# Substitutions in a minibinder against a transposase helix-turn-helix domain

The binder covers an extended stretch near the target's N terminus and a neighbouring helical face, where hydrophobic side chains lie among basic and polar ones. The target is a transposase putative helix-turn-helix domain-containing protein from Actinomycetes, possibly a single domain of it.

Target sequence: MRTAYKVRVYPTAEQAAVLNRTFGCVRLVWNTVLAWRQARYRVEGVTTSYAQTDRYLTELKRDGGHDFLYEVSSVPLQQTLRHQHTAFVKDPQPAPSGA

Starting minibinder, 94 residues: SEKEFIRYLIKPLRRVVDLLIKIVKEQVGDKELARDFRKVVMSRYGKIVEKWLKMSAEEVKNEAFSFNDKLMEKIRKDGGIELVTILELLEPLI

In silico complex, binder last:
Amino acid sequence: MRTAYKVRVYPTAEQAAVLNRTFGCVRLVWNTVLAWRQARYRVEGVTTSYAQTDRYLTELKRDGGHDFLYEVSSVPLQQTLRHQHTAFVKDPQPAPSGA
Amino acid sequence: SEKEFIRYLIKPLRRVVDLLIKIVKEQVGDKELARDFRKVVMSRYGKIVEKWLKMSAEEVKNEAFSFNDKLMEKIRKDGGIELVTILELLEPLI
């Protein structure tokens, strides 16, 4: 490791927020949907379908307070939900990721 | 597909890397050092992408979130971050 790389940089508050938020949007979608799926499974004893999950996400986008959802492309977001759905069906009570 | 989810996570990684390079370019007066740092970081980014495409989506998700958590912890704790620490945080992803 080069000794010259011991130089320190100081992200501004805005830059630090962007660094955090860049993965934070994906993590928040993943955890929010997972928590919702787990709650439905616990209460109703049923798994959620991909279509129900997609509707839930659409409702979150409309309700406000979830502006981060507009920062994420819909196609990769749909693939995220499909992957979570497959994992959820195999293990409906996985530990939330990234808390 | 699993590959599309992994490619989805590659984009946030690239954005973080690009912002870190920008911060270094803005704050490091030694322009040769800043340029060399960018070359090293981008080389590591390329290797991470190659590794992620060979992993499961869950493994990639865990690595991506762990990397970001560690990055933000260092910045929060110290108010800033050394260039060497950025490289050290990327190393386990290779």

Every structure and outcome here comes from computational prediction of the interface, and none is confirmed by experiment.

Initially, binder helices 1 and 3 cover target L19, T22 and F23, while binder residues 81, 83 and 84 form backbone hydrogen bonds with target Y5, V7 and V9. Each candidate is built from and compared with the reference, the best design so far.

## Candidate 1: F65->W, L87->F

F65->W with L87->F is predicted to be neutral, so the reference stays. Binder W65 keeps phenylalanine's packing against target F23, V26 and R27 but loses a backbone hydrogen bond to R27. Binder F87, like leucine, rests on target Y5. Both sites seem to have room for larger aromatics.

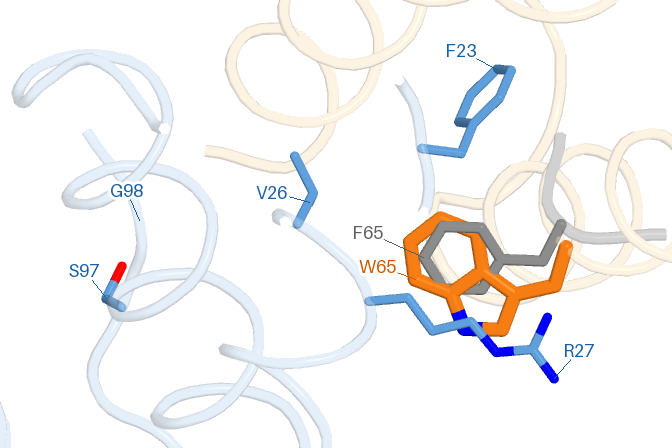
Binder F65->W near target F23, V26 and R27, with the old side chain gray, the new one orange and target residues blue. Only one of the repeated predictions is pictured each time, with dashes for its possible hydrogen bonds; a bond that most other predictions lack is treated as absent in the text.

## Candidate 2: I23->D, F65->E

With I23->D and F65->E, the design ranks far worse. No reliable complex emerges. In the reference, binder I23 lies against target V9, P11 and Q15, and binder F65 covers target F23 and V26. Burying carboxylates on these largely nonpolar patches is probably costly, though either substitution could dominate.

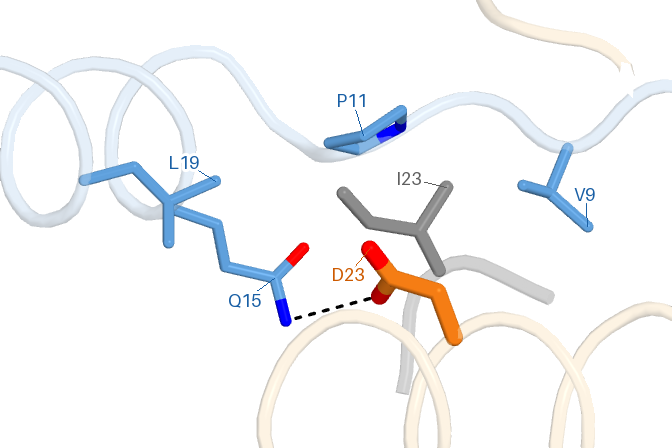
Binder I23->D with target V9, P11, Q15 and L19.

## Candidate 3: I23->T, I81->K, L87->F

The design carrying I23->T, I81->K and L87->F is expected to be a much weaker binder. Its placement is uncertain. Binder F87 appears in an earlier neutral candidate, so suspicion falls on the others: threonine offers target V9 and P11 less nonpolar surface, and lysine brings positive charge near target R8.

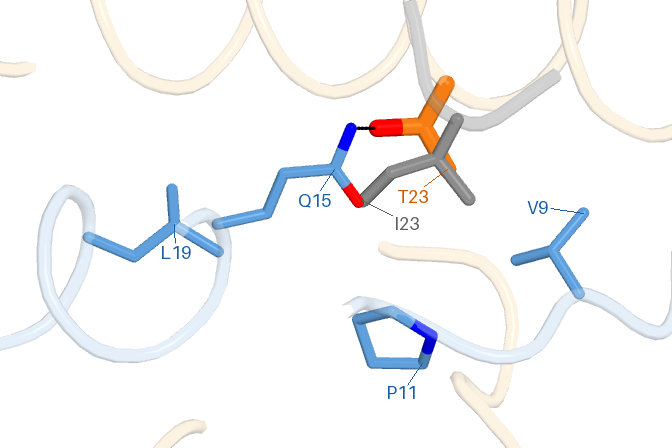
Binder I23->T beside target V9, P11, Q15 and L19.

## Candidate 4: E4->D, L9->E, V24->R

Together, E4->D, L9->E and V24->R are predicted to be strongly deleterious. The binder cannot be placed with confidence. Arginine replaces a compact valine against target V9, glutamate replaces a leucine that grazes target F23 and V26, and aspartate may be too short to hydrogen-bond with target Q79. The new charges plausibly disrupt hydrophobic packing.

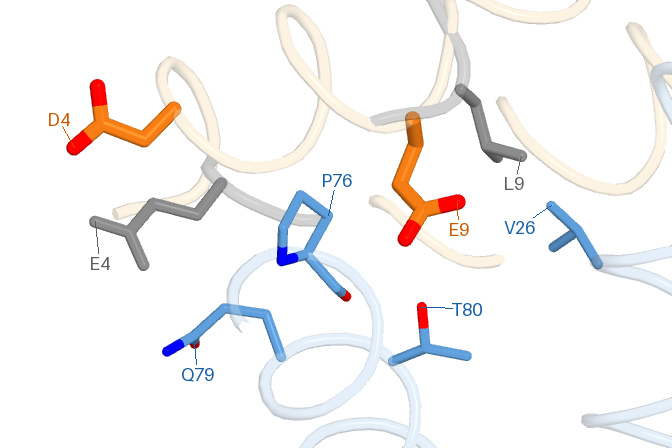
Binder L9->E and E4->D with target V26, P76, Q79 and T80.

## Candidate 5: P12->A, K61->E, D78->N

The combination of P12->A, K61->E and D78->N ranks better and becomes the reference. Binder A12 keeps contact with target F23, drops target T22, and probably suits helix 1 better than proline, which lacks a backbone hydrogen-bond donor. Binder position 61 trades packing on target W30 for a salt bridge with target R27, while binder N78 touches target R8 without aspartate's salt bridge. The contributions cannot be separated.

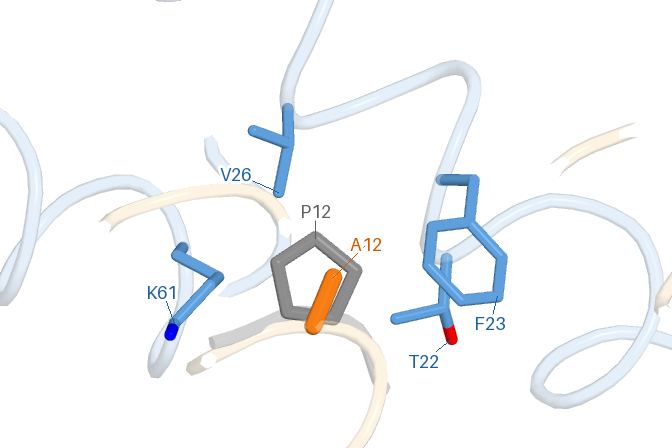
Binder P12->A near target T22, F23 and V26.

## Candidate 6: Q27->I, D36->F

Introducing Q27->I and D36->F gives what is expected to be a weaker binder. In the reference, binder Q27 contacts target V9 and hydrogen-bonds to the target Y10 backbone, and binder D36 hydrogen-bonds to target Y5. Neither replacement holds a steady contact, and the binder shifts, plausibly because nonpolar side chains cannot supply those bonds.

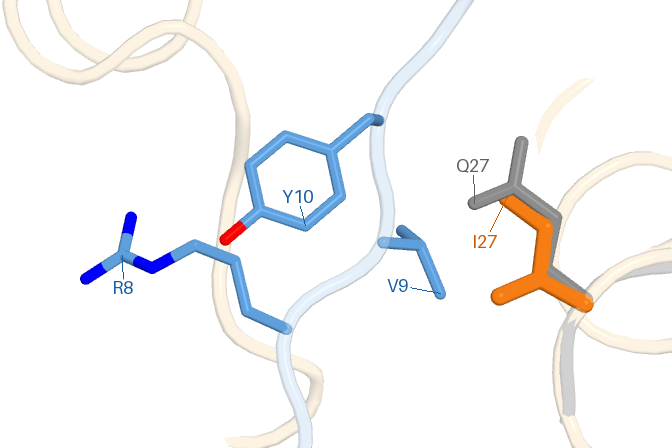
Binder Q27->I alongside target R8, V9 and Y10.

## Candidate 7: F5->T, V16->L, F67->V

F5->T, V16->L and F67->V are jointly predicted to be deleterious. Binder T5 loses the ring's contact with target W30, whereas binder L16 retains target L19, T22 and F23. Binder position 67 has little target contact either way. Removing two aromatics may cost packing at the interface and within the binder.

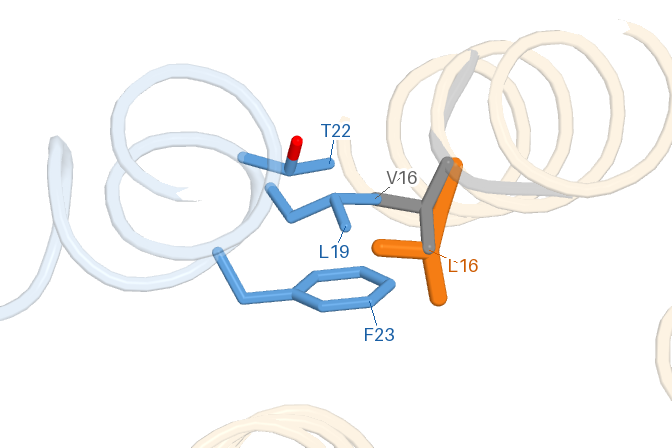
Binder V16->L with target L19, T22 and F23.

## Candidate 8: E4->V, R7->W, I81->W

With E4->V, R7->W and I81->W, the design ranks about level with the reference, which is retained. Binder W81 preserves the backbone bond to target V9 and adds packing on target P11 and L19. Binder position 4 moves from target W30 to T80, and binder W7 finds no lasting partner. Losses elsewhere, including binder L20 against target L19, may offset the gains.

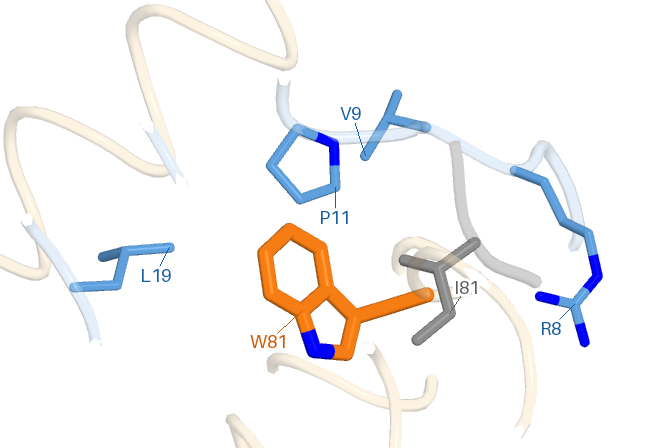
Binder I81->W near target R8, V9, P11 and L19.

## Candidate 9: L9->G, K11->Y, L20->K

A much weaker binder is expected from L9->G, K11->Y and L20->K. The prediction yields no dependable arrangement. Lysine puts a charge where binder L20 meets target L19, and glycine may destabilize helix 1. Binder K11 has no steady target contact to lose.

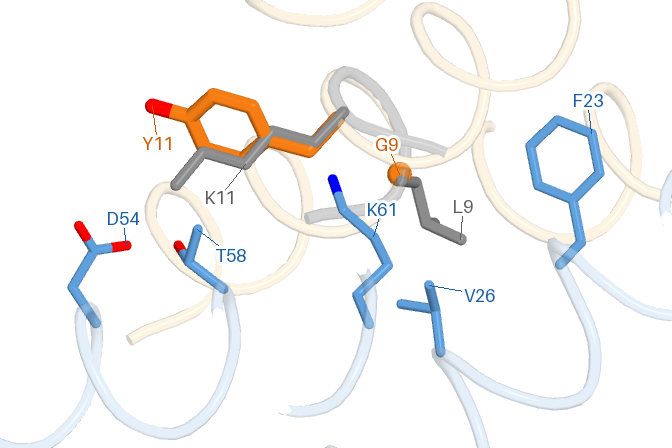
Binder K11->Y and L9->G with target F23, V26, D54, T58 and K61.

## Candidate 10: E4->D, E26->L, I81->Q

The set E4->D, E26->L and I81->Q ranks worse. The binder docks differently: its D4 loses target W30, its position 26 moves from near target Q15 to target V75, and its Q81 loses the backbone bond to target V9. Glutamine can make the same backbone bond, so that loss likely reflects the overall rearrangement.

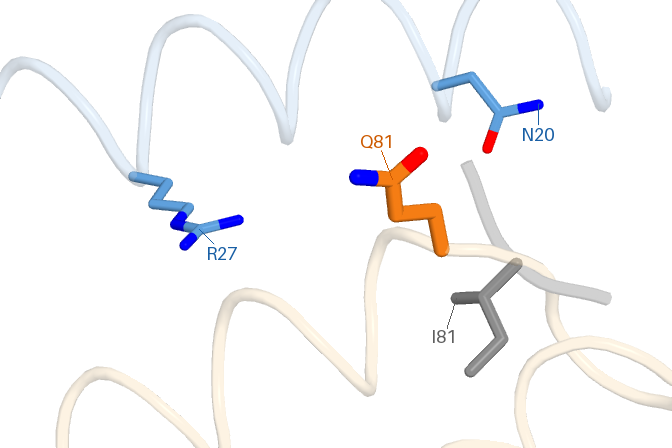
Binder I81->Q with target N20 and R27.

## Candidate 11: Y8->L, R15->A, V24->D

Combining Y8->L, R15->A and V24->D is predicted to be severely deleterious. The new contacts are too uncertain to read. In the reference, binder Y8 touches target V26, binder R15 brushes target T22, and binder V24 meets target V9. As in candidate 4, a charge at binder position 24 is a likely but unisolated cause.

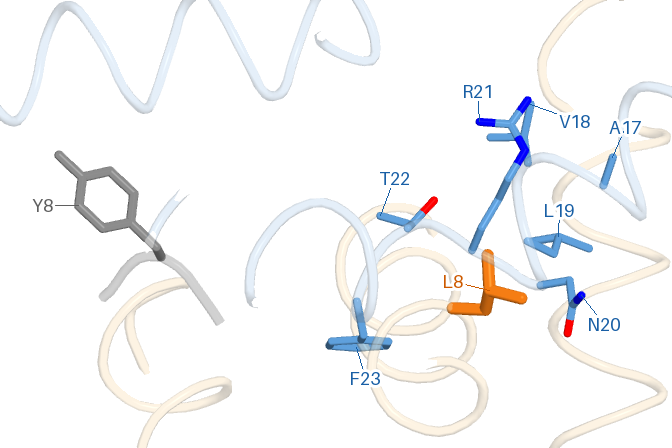
Binder Y8->L with target residues A17 through F23.

## Candidate 12: F5->V, L33->I, I81->V

After F5->V, L33->I and I81->V, the design ranks worse. Binder I33 still contacts target A4 and Y5, and binder V81 keeps its backbone bond. Binder position 5 leaves target W30 for Q79 as the binder shifts. Alongside candidate 7, this suggests that an aromatic ring is useful there.

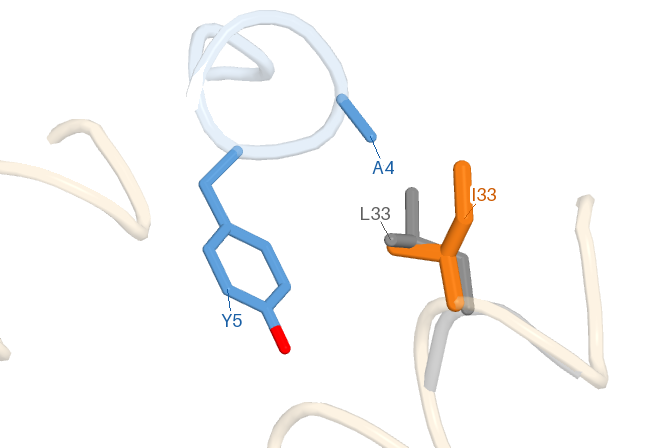
Binder L33->I beside target A4 and Y5.

## Candidate 13: Y8->S, K11->R, V84->K

Y8->S, K11->R and V84->K are predicted to be neutral overall and are not carried forward. Binder position 8 exchanges target V26 for T80, and binder R11 reaches target Q79. Binder K84 keeps the backbone bond to target Y5, which may explain why a charge is tolerated here.

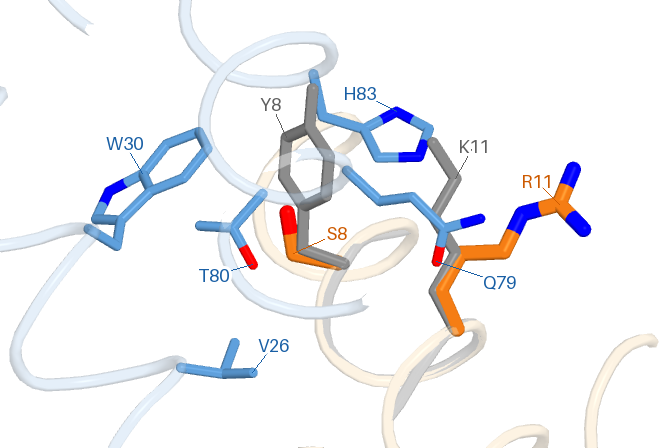
Binder Y8->S and K11->R with target V26, W30, Q79, T80 and H83.

## Candidate 14: F5->Y, Y8->S, V16->I

With F5->Y, Y8->S and V16->I, the design is expected to be a stronger binder and becomes the reference. Binder Y5 keeps a ring on target W30, binder S8 again moves to target T80, and binder I16 holds target T22 and F23 but not L19. Binder E4 gains target T86 and A87, and binder R7 gains target H83. Serine may let the helix settle closer, but it also appears in neutral candidate 13, so it cannot take sole credit.

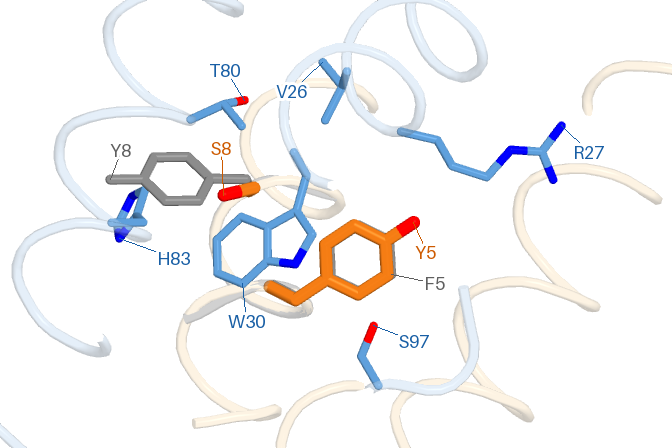
Binder Y8->S and F5->Y near target V26, W30, T80 and H83.

## Candidate 15: R15->N, G80->S

The pair R15->N and G80->S is predicted to be beneficial and is carried into the reference. Binder N15 keeps target P76 but gives up target V75 and a hydrogen bond to target S73. Binder S80 hydrogen-bonds to target R8, as glycine's backbone does, and adds packing on target Y10. That addition, or binder A12 newly meeting target V26, may outweigh the losses.

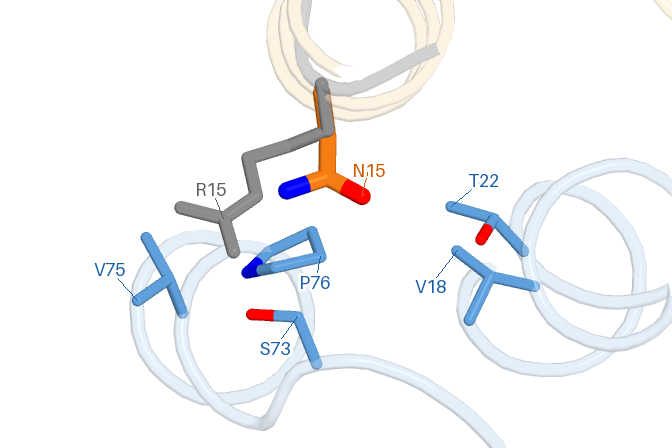
Binder R15->N with target T22, S73, V75 and P76.

## Candidate 16: R44->T, N78->V, E82->N

R44->T, N78->V and E82->N leave the ranking essentially unchanged, and the reference stands. Binder positions 44 and 78 make at most glancing contacts. Binder N82 still lies against target K6 and R8 but loses target V7 and the R8 salt bridge, suggesting that this bridge is dispensable here.

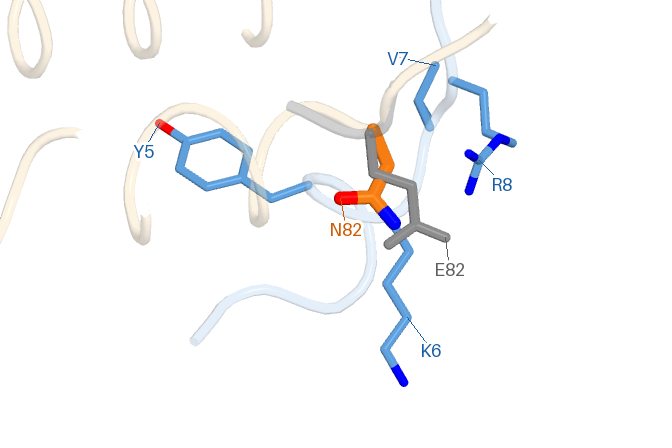
Binder E82->N alongside target Y5, K6, V7 and R8.

## Candidate 17: E4->L, A64->Y

The design with E4->L and A64->Y ranks far worse. Binder L4 touches target V75, abandoning glutamate's hydrogen bond to target H83 and packing on target T86 and A87. Binder Y64 stays on target F23 and adds hydrogen bonds to the target backbone, yet the binder shifts and its R7, S8 and K11 lose their contacts. The missing H83 bond, tyrosine's bulk, or both may be responsible.

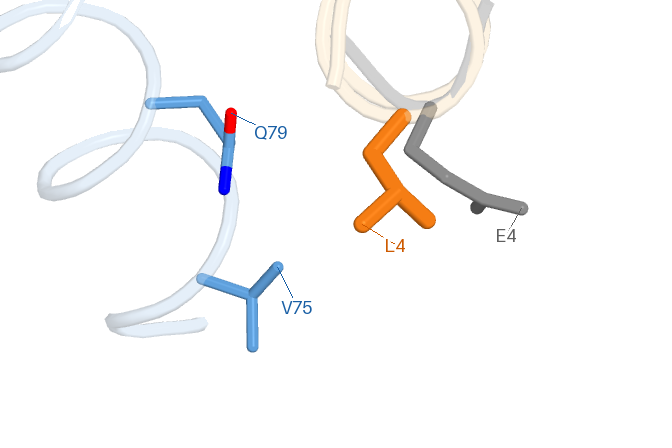
Binder E4->L near target V75 and Q79.

## The resulting design

Candidate 15 is the overall best and ranks far better than the start, with a confidently predicted interface. It carries F5->Y, Y8->S, P12->A, R15->N, V16->I, K61->E, D78->N and G80->S.

Final sequence: SEKEYIRSLIKALRNIVDLLIKIVKEQVGDKELARDFRKVVMSRYGKIVEKWLKMSAEEVENEAFSFNDKLMEKIRKNGSIELVTILELLEPLI

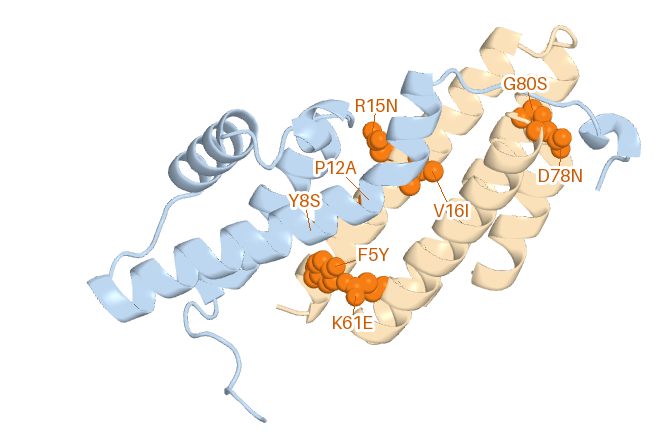
The whole final complex, with the target pale blue, the binder pale orange and side chains that differ from the start as orange spheres.

## What this target wants from a binder

The predictions favor a hydrophobic centre: binder A12, I16, A64 and F65 around target F23, binder L20 on target L19, and binder I23 and V24 on target V9. Beside it, binder residues 81, 83 and 84 pair with the target backbone, supported by hydrogen bonds from binder Q27 and S80. Early in helix 1, the favored binder has an aromatic at position 5 for target W30, a small residue at 8 for target T80, and glutamate at 4 for target H83.

Because substitutions come in groups, rules for single positions remain inferences. The predictions argue against charges at binder positions 20, 23, 24 and 65, proline or glycine within helix 1, nonpolar replacements at 27 and 36, and possibly bulk at 64.